# Reading a Nanobody Interface on the Kosmotoga DUF721 Domain

A bare phenylalanine on a helix is the landmark of this site. The target is a DUF721 domain-containing protein from Kosmotoga, and the binder is a nanobody, whose three variable loops (CDR1, CDR2 and CDR3) sit on a framework. Every structure and every outcome below is computed; nothing here has been measured.

Target sequence: MKWNHQSLDKIFESLSGSNPFFKKLKVLLLQNNWEKIVGTPNAMHTQIENFFDGKLFVSADDGVWLNELRMREKEILKRIHEELHGDFVRKIIFIPKKSK

Starting nanobody sequence: DVQLVESGGGLVQAGGSLRLSCAASGFTFSKYDMYWGRQAPGKGREWVSGIDSSGGATAYASSVKGRFTISRDNAKNTLYLQMNNLKPEDTALYYCVKVDFDTSSSGQIRIDPIYWGQGTQVTVSS

Structure prediction before any mutation:
């Protein structure tokens, strides 16, 4: 499903606070901007799986993609920080995609 | 089966108002956050507004804040979007959206399937 790129600070005036709704919304918006952040080839082979305690868990189709993505973690994290205007995501954990 | 049926779209002059409704079935509506999305001709989809399961927290895209109001009636399994001061750039197919988040007791947020309705057309003439 294709999405328009939307700036997070322009989509919602406040995404801070303890309400779980806003945390979920940030994760959803990160998913919608994922292709912009990681590029089309990486987005086609990855999926955001969950988020916990500053860690974003991202699955990849196979070991070749896993190795490349792990080497680029700092670059990807920097782009996430630019999109979110902050350090909501502190670390990305790349995992193999489980079979069905 | 999750079903989301939007209604209330139509043709309206700039400055006018419309109220969209979404009848939801096939799940416990009161347990899920709900959203409105839209897709303008020739463009991708974008989020418009969201509301938590209780109705206590809301969020709006900056382009619609102050003009649109999201609400829900959990007794009627219905989601609403009141759209005021409509502009030609609001012209789009508007979708009711259910996003399944699986939140564990440990505070993990898991992303599950996104469900979309068929959409209701809103056309704003100048």
């Amino acid at each position: 499903m294709k999405w328009n790129h939307q700036s997070l600070d322009k989509i919602f005036e406040s995404l801070s606070g303890s309400n779980p709704f806003f945390k979920k919304l940030k994760v959803l918006l990160l998913q919608n901007n994922w292709e912009k952040i990681v590029g089309t080839p990486n987005a086609m082979h990855t999926q955001i799986e969950n988020f916990f305690d500053g860690k974003l868990f991202v699955s990849a189709d196979d070991g070749v993609w896993l190795n490349e993505l792990r080497m680029r973690e700092k670059e990807i994290l920097k782009r996430i920080h630019e999109e979110l205007h902050g350090d909501f995501v502190r670390k990305i954990i790349f995992i193999p995609k489980k079979s069905k | 089966d999750v079903q989301l049926v939007e209604s209330g779209g139509g043709l309206v002059q700039a400055g006018g108002s419309l109220r969209l409704s979404c009848a939801a079935s096939g799940f416990t509506f009161s347990k899920y956050d709900m959203y409105w999305g839209r897709q303008a001709p020739g463009k991708g989809r974008e989020w418009v507004s969201g509301i938590d399961s209780s109705g206590g927290a809301t969020a709006y895209a900056s382009s619609v804040k102050g003009r649109f109001t999201i609400s829900r009636d959990n007794a009627k399994n219905t989601l609403y979007l009141q759209m005021n001061n409509l502009k030609p750039e609001d012209t789009a197919l508007y979708y009711c959206v259910k996003v399944d988040f699986d939140t564990s007791s440990s505070g993990q947020i898991r992303i599950d399937p996104i469900y979309w309705g068929q959409g209701t057309q809103v056309t704003v003439s100048s």

Residues are numbered sequentially along each chain, not by an antibody scheme. The landmark is target Phe21. In the starting model, nanobody Asp33, Tyr35, Asp52, Ala57 and Ala59 all touch it. Nearby, target Lys23 and Lys24 add positive charge, target Leu25, Val27 and Leu28 add greasy surface, and a strand at target Asn50 to Phe52 meets CDR3.

Each variant below is compared with the incumbent, the best design so far. A variant that does better becomes the new incumbent; otherwise its substitutions are dropped.

## Aspartate 52 to asparagine, phenylalanine 101 to leucine

Problem: In CDR2, nanobody Asp52 rests against target Phe21. In CDR3, nanobody Phe101 lies along target Lys24. What happens when the first loses its charge and the second its aromatic ring?

Solution: The variant is predicted to destabilize the complex, so the starting design stays the incumbent. Both new residues keep their old partners, but contacts elsewhere disappear, including a backbone hydrogen bond from nanobody Arg45 to target Lys2. One possible reason is that leucine lacks the flat ring that can sit well against a lysine; the pairing leaves this unproven.

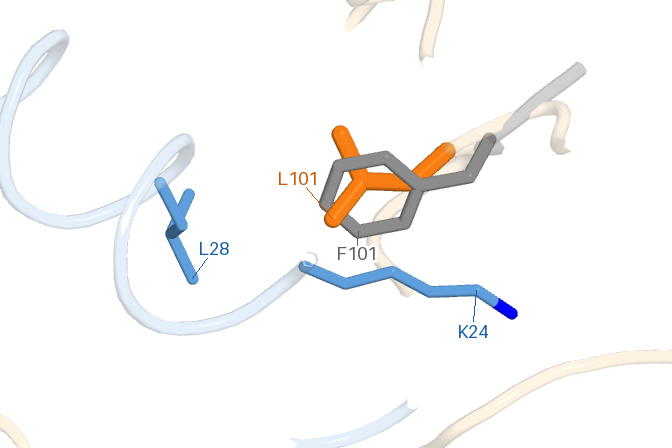
Close-up of phenylalanine 101 to leucine near target Lys24 and Leu28, with the old side chain gray, the new one orange and the target blue. The close-ups each come from a single predicted structure, whose polar contacts are dashed; the text follows the consensus of the predictions, so the two can differ.

## Aspartate 52 to glutamate, alanine 57 to proline, phenylalanine 101 to leucine

Problem: Leucine 101 appears again, now beside two CDR2 substitutions. Nanobody Asp52 touches target Phe21, and nanobody Ala57 touches target Phe21 and Phe22. Does a longer acid with a rigid proline change the picture?

Solution: This variant, too, is predicted to destabilize the complex, and the incumbent stands. All three new residues hold the contacts of the old ones, while nanobody Arg45 loses its contact with target Met1. The listed contacts do not show which substitution is responsible.

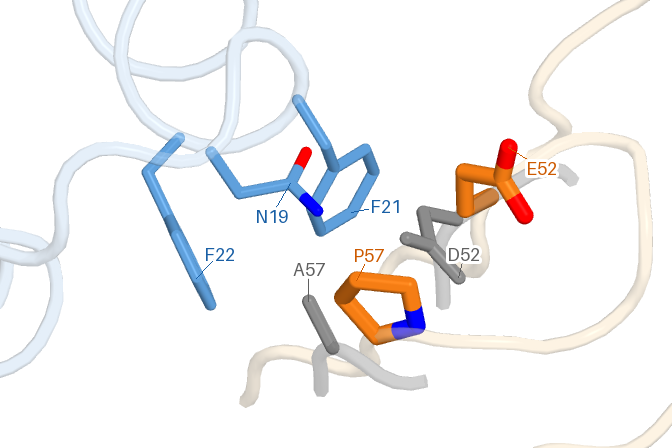
Close-up of alanine 57 to proline and aspartate 52 to glutamate, with target Asn19, Phe21 and Phe22.

## Alanine 59 to histidine, isoleucine 111 to tyrosine

Problem: Nanobody Ala59, in CDR2, is a small residue against target Phe12 and Phe21. Nanobody Ile111, in CDR3, covers target Val27 and Gln31. Can both places take a larger ring?

Solution: The variant is predicted to destabilize the complex strongly, and it is dropped. The model gives neither new side chain a trustworthy position, so no new contacts can be read. Size is the likely difficulty, since both substitutions add bulk where the incumbent already fits closely, but the two effects cannot be separated.

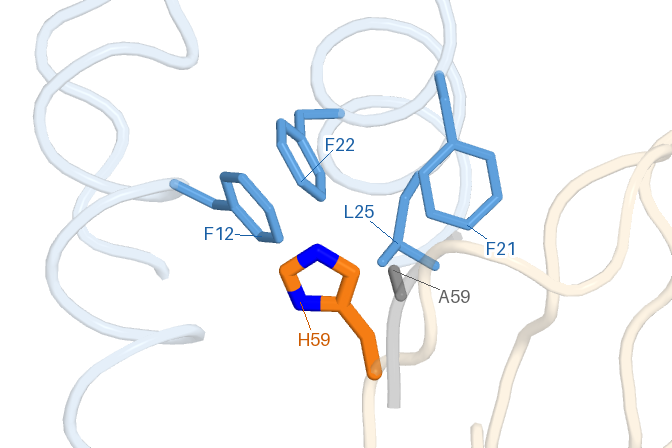
Close-up of alanine 59 to histidine, with target Phe12, Phe21, Phe22 and Leu25.

## Aspartate 33 to leucine, aspartate 52 to glutamine

Problem: Nanobody Asp33, in CDR1, touches target Phe21 and forms a salt bridge with target Lys24. Nanobody Asp52 also meets target Phe21. What follows if both acids become uncharged?

Solution: A strong destabilization of the complex is predicted, and the incumbent is kept. Neither new residue can be placed with confidence. Leucine cannot pair with a lysine's charge, so the lost salt bridge is a plausible cause, though glutamine 52 may contribute.

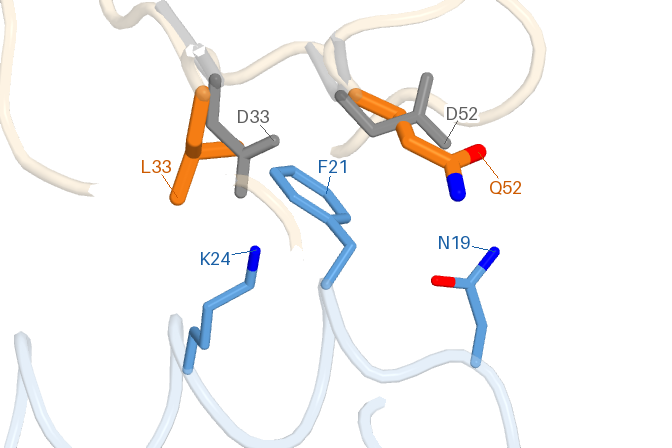
Close-up of aspartate 33 to leucine and aspartate 52 to glutamine, laid onto the earlier design's pose, with target Asn19, Phe21 and Lys24.

## Aspartate 52 to glutamate, glycine 107 to alanine

Problem: Glutamate 52 returns, in place of the aspartate that touches target Phe21. Its companion is in CDR3, where nanobody Gly107 only grazes target Phe51 and Phe52. Does this pair help or hurt?

Solution: Neither, as far as the prediction can tell: stability is about unchanged, and the incumbent remains. Glutamate 52 still meets target Phe21, and alanine 107 now rests on target Phe52. Glutamate keeps the negative charge, which may be why it is tolerated here.

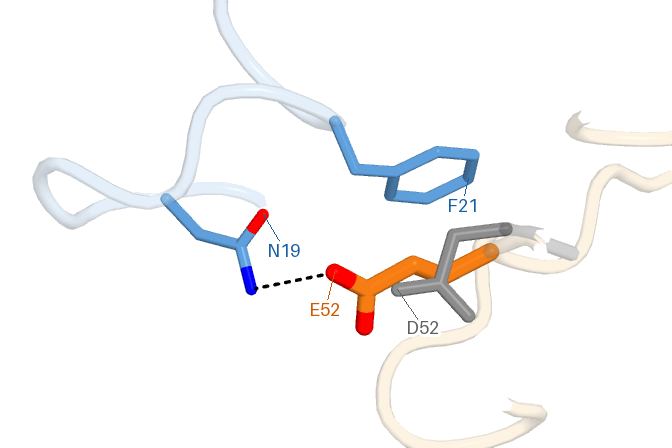
Close-up of aspartate 52 to glutamate, with target Asn19 and Phe21.

## Aspartate 52 to glutamate, phenylalanine 101 to leucine, isoleucine 109 to leucine

Problem: Nanobody Ile109, in CDR3, lies against target Lys23, Lys24 and Phe51, and its backbone bonds to the backbone of target Phe51. It becomes leucine, alongside the familiar changes to Asp52, which touches target Phe21, and Phe101, which touches target Lys24. Is such a mild set neutral?

Solution: No; the variant is predicted to destabilize the complex and goes no further. Leucine 109 keeps every listed contact, as do the other two new residues. Nanobody Gly44 loses its backbone hydrogen bond to target Asn4. Leucine 101 has now been present in three weakened variants, which is suggestive, but leucine 109 could also matter.

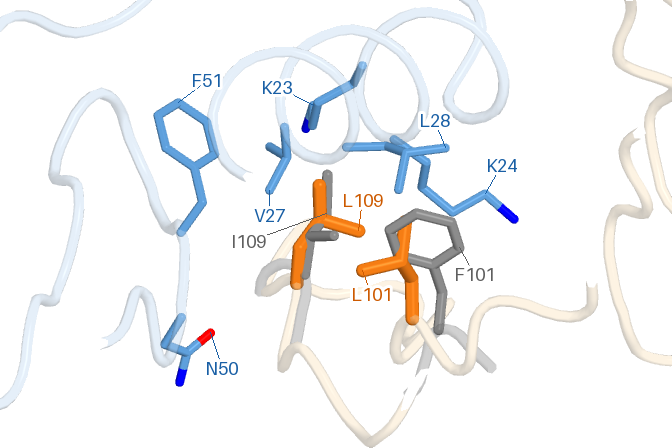
Close-up of isoleucine 109 to leucine and phenylalanine 101 to leucine, with target Lys23, Lys24, Val27, Leu28, Asn50 and Phe51.

## Tyrosine 35 to alanine, serine 106 to alanine

Problem: Nanobody Tyr35, in CDR1, spans target Phe21 and Leu28. Nanobody Ser106, in CDR3, just reaches target Phe52. How much depends on these side chains?

Solution: The complex is predicted to be destabilized, so the incumbent holds. The model places neither alanine reliably. Alanine is far too small to cover what tyrosine covers, which is the likelier source of the loss, given how little serine 106 touches.

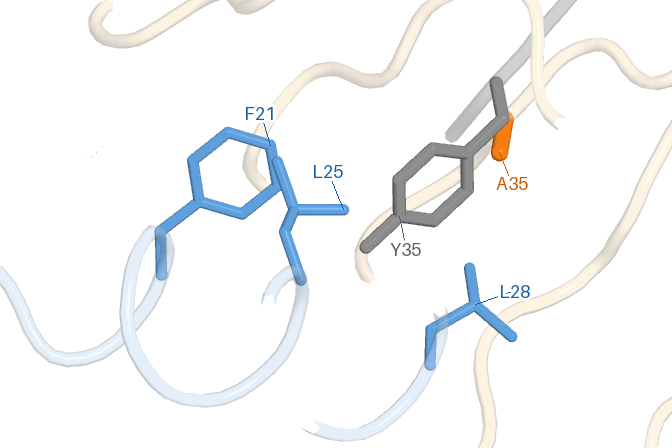
Close-up of tyrosine 35 to alanine, with target Phe21, Leu25 and Leu28.

## Aspartate 33 to serine, tyrosine 35 to glutamate, aspartate 52 to serine

Problem: Three residues around target Phe21 change together. Nanobody Asp33 also holds the salt bridge to target Lys24, Tyr35 also covers target Leu28, and Asp52 touches the phenylalanine alone. Can a small polar residue, an acid and another small polar residue replace them?

Solution: The prediction is a strong destabilization, and the variant is set aside. None of the three has a dependable position. Serine cannot supply aspartate's charge, and glutamate puts charge where tyrosine met greasy surface; either could explain the result.

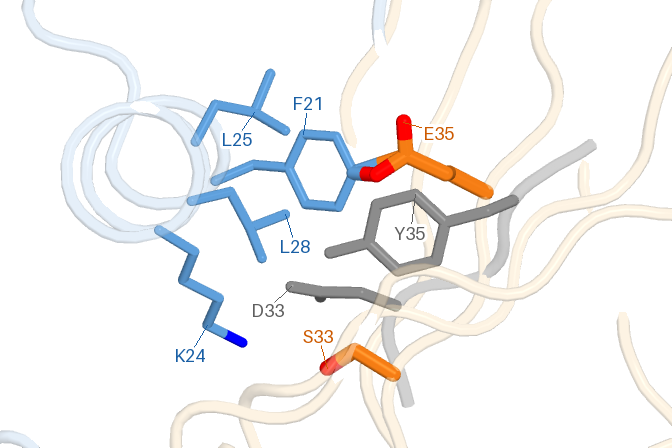
Close-up of tyrosine 35 to glutamate and aspartate 33 to serine, with target Phe21, Lys24, Leu25 and Leu28.

## Aspartate 33 to arginine, isoleucine 109 to methionine

Problem: Nanobody Asp33 pairs with target Lys24 and touches target Phe21. Nanobody Ile109 contacts target Lys23, Lys24 and Phe51 and shares a backbone bond with the last. What does reversing the charge at 33 do, with a flexible methionine at 109?

Solution: It is predicted to destabilize the complex strongly, leaving the incumbent in place. Neither new residue is confidently placed. Arginine would set positive charge near positive charge, a likely penalty, although methionine's share is unknown.

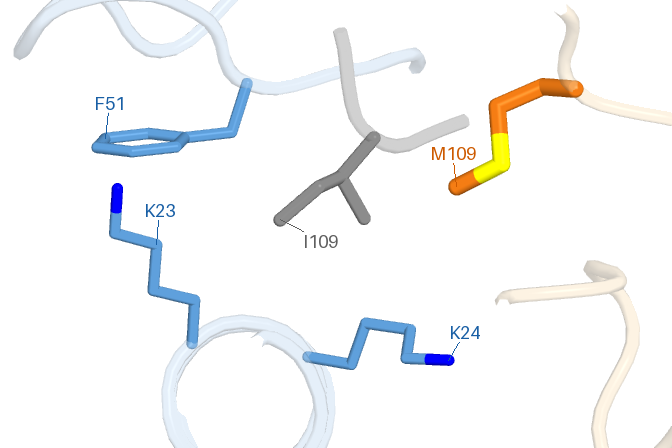
Close-up of isoleucine 109 to methionine, laid onto the earlier design's pose, with target Lys23, Lys24 and Phe51.

## Phenylalanine 101 to tyrosine, glutamine 108 to arginine

Problem: Both substitutions are in CDR3. Nanobody Phe101 lies on target Lys24, and nanobody Gln108 on target Phe52. One gains a hydroxyl, the other length and positive charge. Which way does the balance tip?

Solution: The variant is predicted to stabilize the complex and becomes the new incumbent. Tyrosine 101 keeps its place on target Lys24. Arginine 108 still touches target Phe52 and adds contact and a hydrogen bond with target Asn50. That added polar reach probably helps, though tyrosine 101 may share the credit.

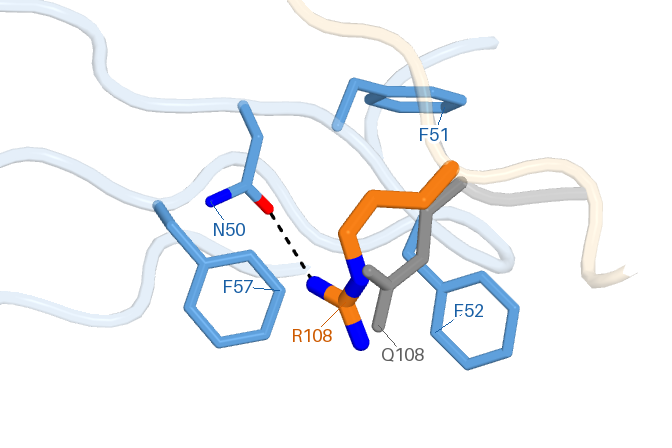
Close-up of glutamine 108 to arginine, with target Asn50, Phe51, Phe52 and Phe57.

## Tyrosine 35 to tryptophan, glycine 50 to glutamate

Problem: In the new incumbent, nanobody Tyr35 covers target Phe21, Leu25 and Leu28. Nanobody Gly50, in CDR2, skims target Phe21. Is there room for a bigger aromatic and a charged side chain?

Solution: Apparently not: a strong destabilization is predicted, and the incumbent is unchanged. Both new residues lack a reliable position. Each substitution adds bulk, and glutamate also brings charge to a greasy area, so tryptophan cannot be blamed alone.

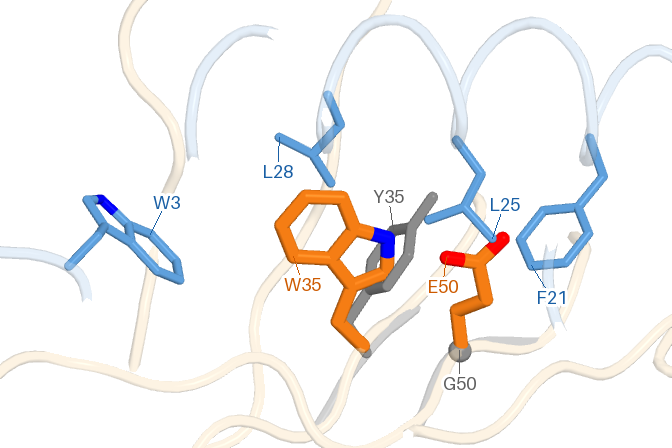
Close-up of tyrosine 35 to tryptophan and glycine 50 to glutamate, laid onto the earlier design's pose, with target Trp3, Phe21, Leu25 and Leu28.

## Alanine 57 to serine, isoleucine 114 to glutamine

Problem: Nanobody Ala57 rests on target Phe21 and Phe22, while nanobody Ile114, late in CDR3, scarcely meets target Leu28. Both become polar. Does the interface gain or lose?

Solution: It gains. The variant is predicted to stabilize the complex and is the next incumbent. Serine 57 keeps target Phe21, gives up Phe22 and hydrogen-bonds to target Asn19; glutamine 114 hydrogen-bonds to target Asn32. Nanobody Trp47 also shifts its contacts to target Ile11, Leu25 and Leu29. The new polar pairings are a reasonable explanation, with no way to rank them.

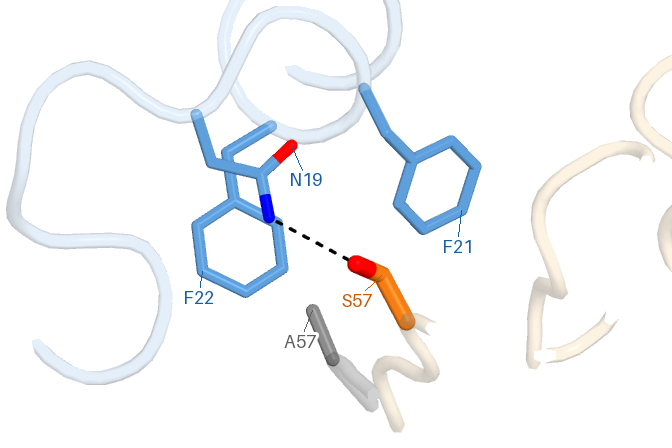
Close-up of alanine 57 to serine, with target Asn19, Phe21 and Phe22.

## Phenylalanine 29 to leucine, tyrosine 32 to alanine

Problem: Nanobody Phe29 and Tyr32 belong to CDR1, yet neither holds steady contact with the target. Does trimming two aromatics matter?

Solution: Stability is predicted to stay about the same, and the incumbent continues. The new residues make no steady contact either, which fits a small effect on binding.

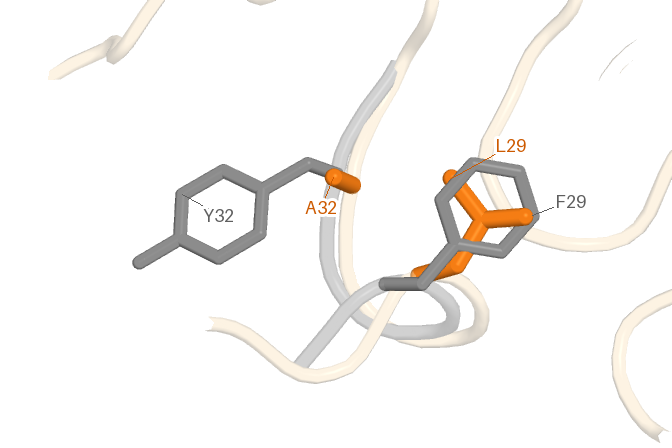
Close-up of phenylalanine 29 to leucine and tyrosine 32 to alanine, with no target residue near enough to draw.

## Lysine 31 to aspartate, aspartate 100 to phenylalanine, aspartate 112 to glycine

Problem: Nanobody Lys31 is in CDR1, and Asp100 and Asp112 are in CDR3. None steadily touches the target. Can changes away from the contact surface register at all?

Solution: They can: this variant is predicted to stabilize the complex, and it takes over as incumbent. Still, the three new residues touch nothing on the target, and nanobody Ile109 even loses contact with target Val27. The contacts do not explain the gain.

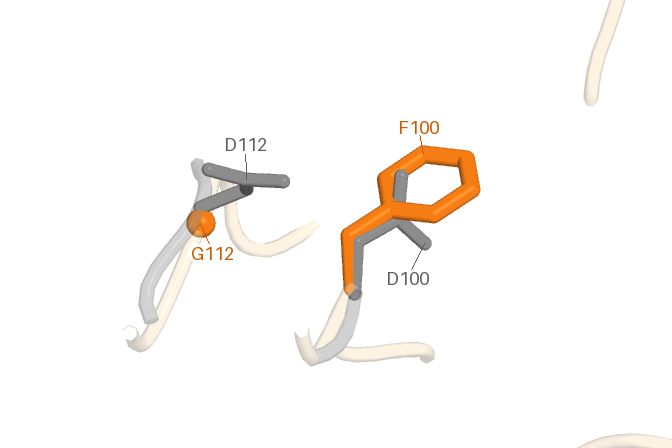
Close-up of aspartate 112 to glycine and aspartate 100 to phenylalanine, with no target residue near enough to draw.

## Aspartate 52 to asparagine, serine 106 to glycine, arginine 108 to glycine

Problem: Nanobody Asp52 touches target Phe21, Ser106 brushes target Phe52, and Arg108 contacts target Asn50 and Phe52 with a hydrogen bond to Asn50. What remains when one charge is neutralized and two CDR3 side chains are removed?

Solution: The complex is predicted to be destabilized, and the incumbent survives. Asparagine 52 keeps target Phe21, but glycine 108 merely skims the strand and its bond to target Asn50 is gone. Nanobody Ile109 gains a backbone bond to that same asparagine, evidently without full compensation. Losing arginine's side chain is a likely factor, not an isolated one.

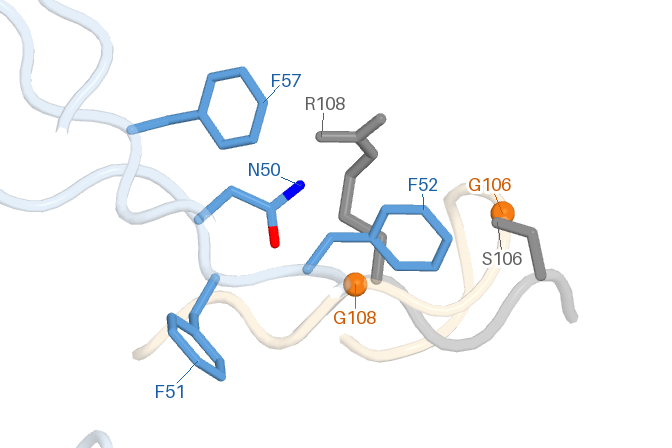
Close-up of arginine 108 to glycine and serine 106 to glycine, with target Asn50, Phe51, Phe52 and Phe57.

## Tyrosine 32 to alanine, methionine 34 to isoleucine, threonine 103 to aspartate

Problem: Nanobody Tyr32 and Met34, in CDR1, have no steady target contact. Nanobody Thr103, in CDR3, faintly touches target Lys24. Does an acid at 103 find that lysine?

Solution: Not in the model. Predicted stability is about level, and the incumbent is retained. Aspartate 103 makes no steady contact, nor do the CDR1 replacements, so opposite charge alone does not guarantee a salt bridge.

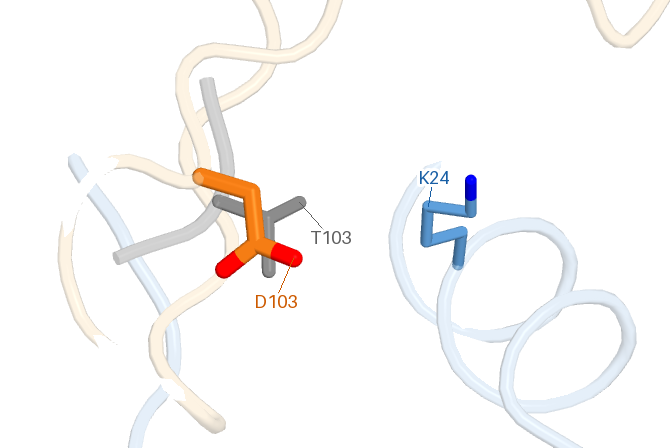
Close-up of threonine 103 to aspartate, with target Lys24.

## Phenylalanine 29 to leucine, serine 53 to glycine, serine 104 to aspartate

Problem: One residue in each loop changes: nanobody Phe29 in CDR1, Ser53 in CDR2 and Ser104 in CDR3. None has a steady partner on the target. Is anything at stake?

Solution: Little, it seems; the prediction shows no clear change in stability, and the incumbent stays. The substituted positions remain out of contact. Small contacts gained by nanobody Ser106 and Gln114 do not produce a visible benefit.

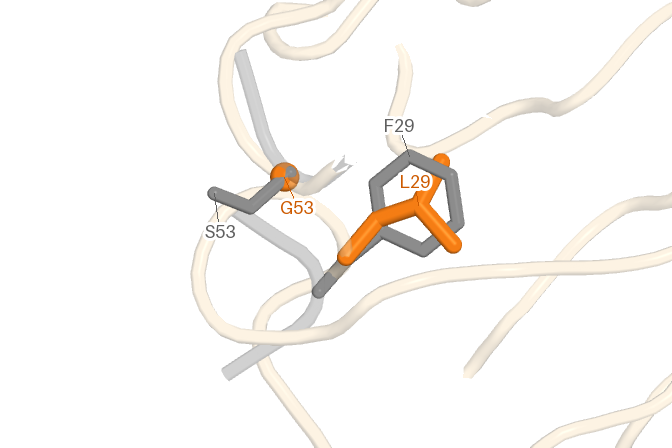
Close-up of phenylalanine 29 to leucine and serine 53 to glycine, with no target residue near enough to draw.

## Aspartate 33 to glycine, isoleucine 51 to leucine

Problem: Nanobody Asp33 still bridges to target Lys24 and touches target Phe21. Nanobody Ile51, in CDR2, barely meets that phenylalanine. What if the acid's side chain vanishes and isoleucine becomes leucine?

Solution: The variant is predicted to destabilize the complex strongly, and the incumbent is kept. Glycine 33 has only a faint touch on target Phe21 and no salt bridge, while leucine 51 behaves much like isoleucine. Nanobody Tyr35 also leaves target Phe21. The missing charge is the likeliest reason.

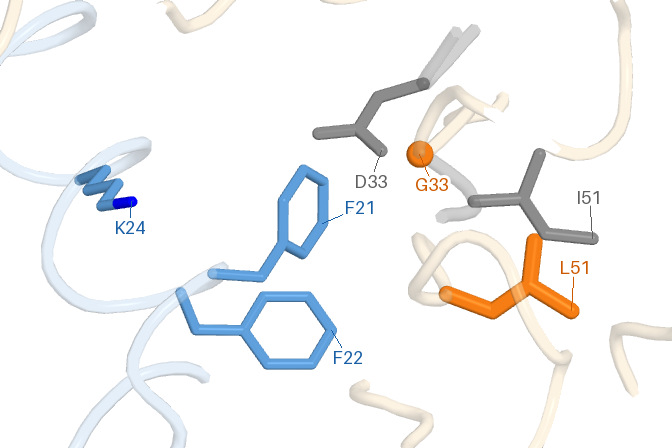
Close-up of aspartate 33 to glycine and isoleucine 51 to leucine, with target Phe21, Phe22 and Lys24.

## Tyrosine 35 to lysine, isoleucine 111 to arginine

Problem: Nanobody Tyr35 covers target Phe21, Leu25 and Leu28; nanobody Ile111 covers target Val27, Leu28 and Gln31. Can two long, positively charged side chains do the same work?

Solution: A strong destabilization is predicted, so the incumbent stands. Neither side chain settles into a credible position. Placing charge against mostly greasy surface is the probable cost, shared in unknown proportion.

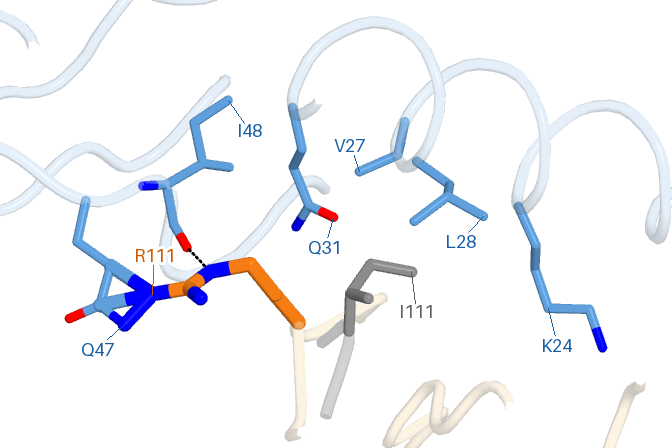
Close-up of isoleucine 111 to arginine, with target Lys24, Val27, Leu28, Gln31, Gln47 and Ile48.

## The final design

The overall best design is the incumbent that carries tyrosine 101, arginine 108, serine 57, glutamine 114, aspartate 31, phenylalanine 100 and glycine 112. Compared with the start, it is predicted to stabilize the complex by a large margin.

Final nanobody sequence: DVQLVESGGGLVQAGGSLRLSCAASGFTFSDYDMYWGRQAPGKGREWVSGIDSSGGSTAYASSVKGRFTISRDNAKNTLYLQMNNLKPEDTALYYCVKVFYDTSSSGRIRIGPQYWGQGTQVTVSS

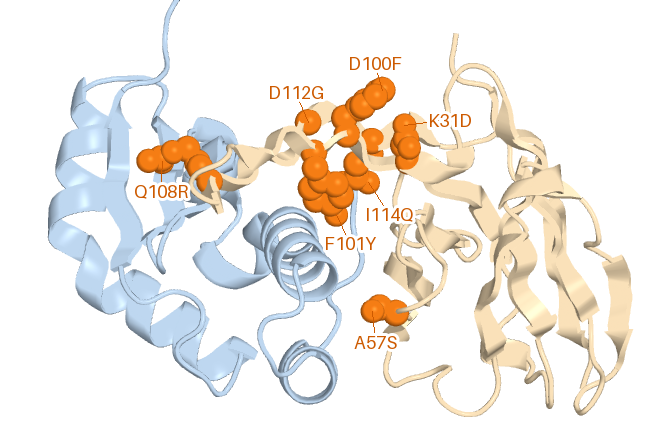
The whole final complex, with the target pale blue, the nanobody pale orange and the side chains that differ from the start as orange spheres.

## What this target wants from a binder

The predictions favor an acid at nanobody position 33, facing target Lys24 beside Phe21. Leucine, serine, arginine and glycine all accompany large losses there, though always with a second change. They also favor tyrosine at 35 over target Phe21, Leu25 and Leu28: alanine, glutamate, tryptophan and lysine all come with losses, again never alone. At 52, glutamate can be tolerated, while the uncharged replacements appear only in weakened variants.

In CDR3, an aromatic at 101 looks better than leucine against target Lys24, and arginine at 108 suits target Asn50 and Phe52. Isoleucine at 111 fits the greasy patch around target Val27 and Leu28; tyrosine and arginine there are best avoided, with the caution that each was paired. Isoleucine at 109 is also the safer choice. Small polar or amide side chains at 57 and 114 are favored where target Asn19 and Asn32 offer hydrogen bonds, while bulk at 59 is a risk.

Positions without target contact are mostly forgiving, yet the trio at 31, 100 and 112 shows that they can matter for reasons the contacts do not reveal.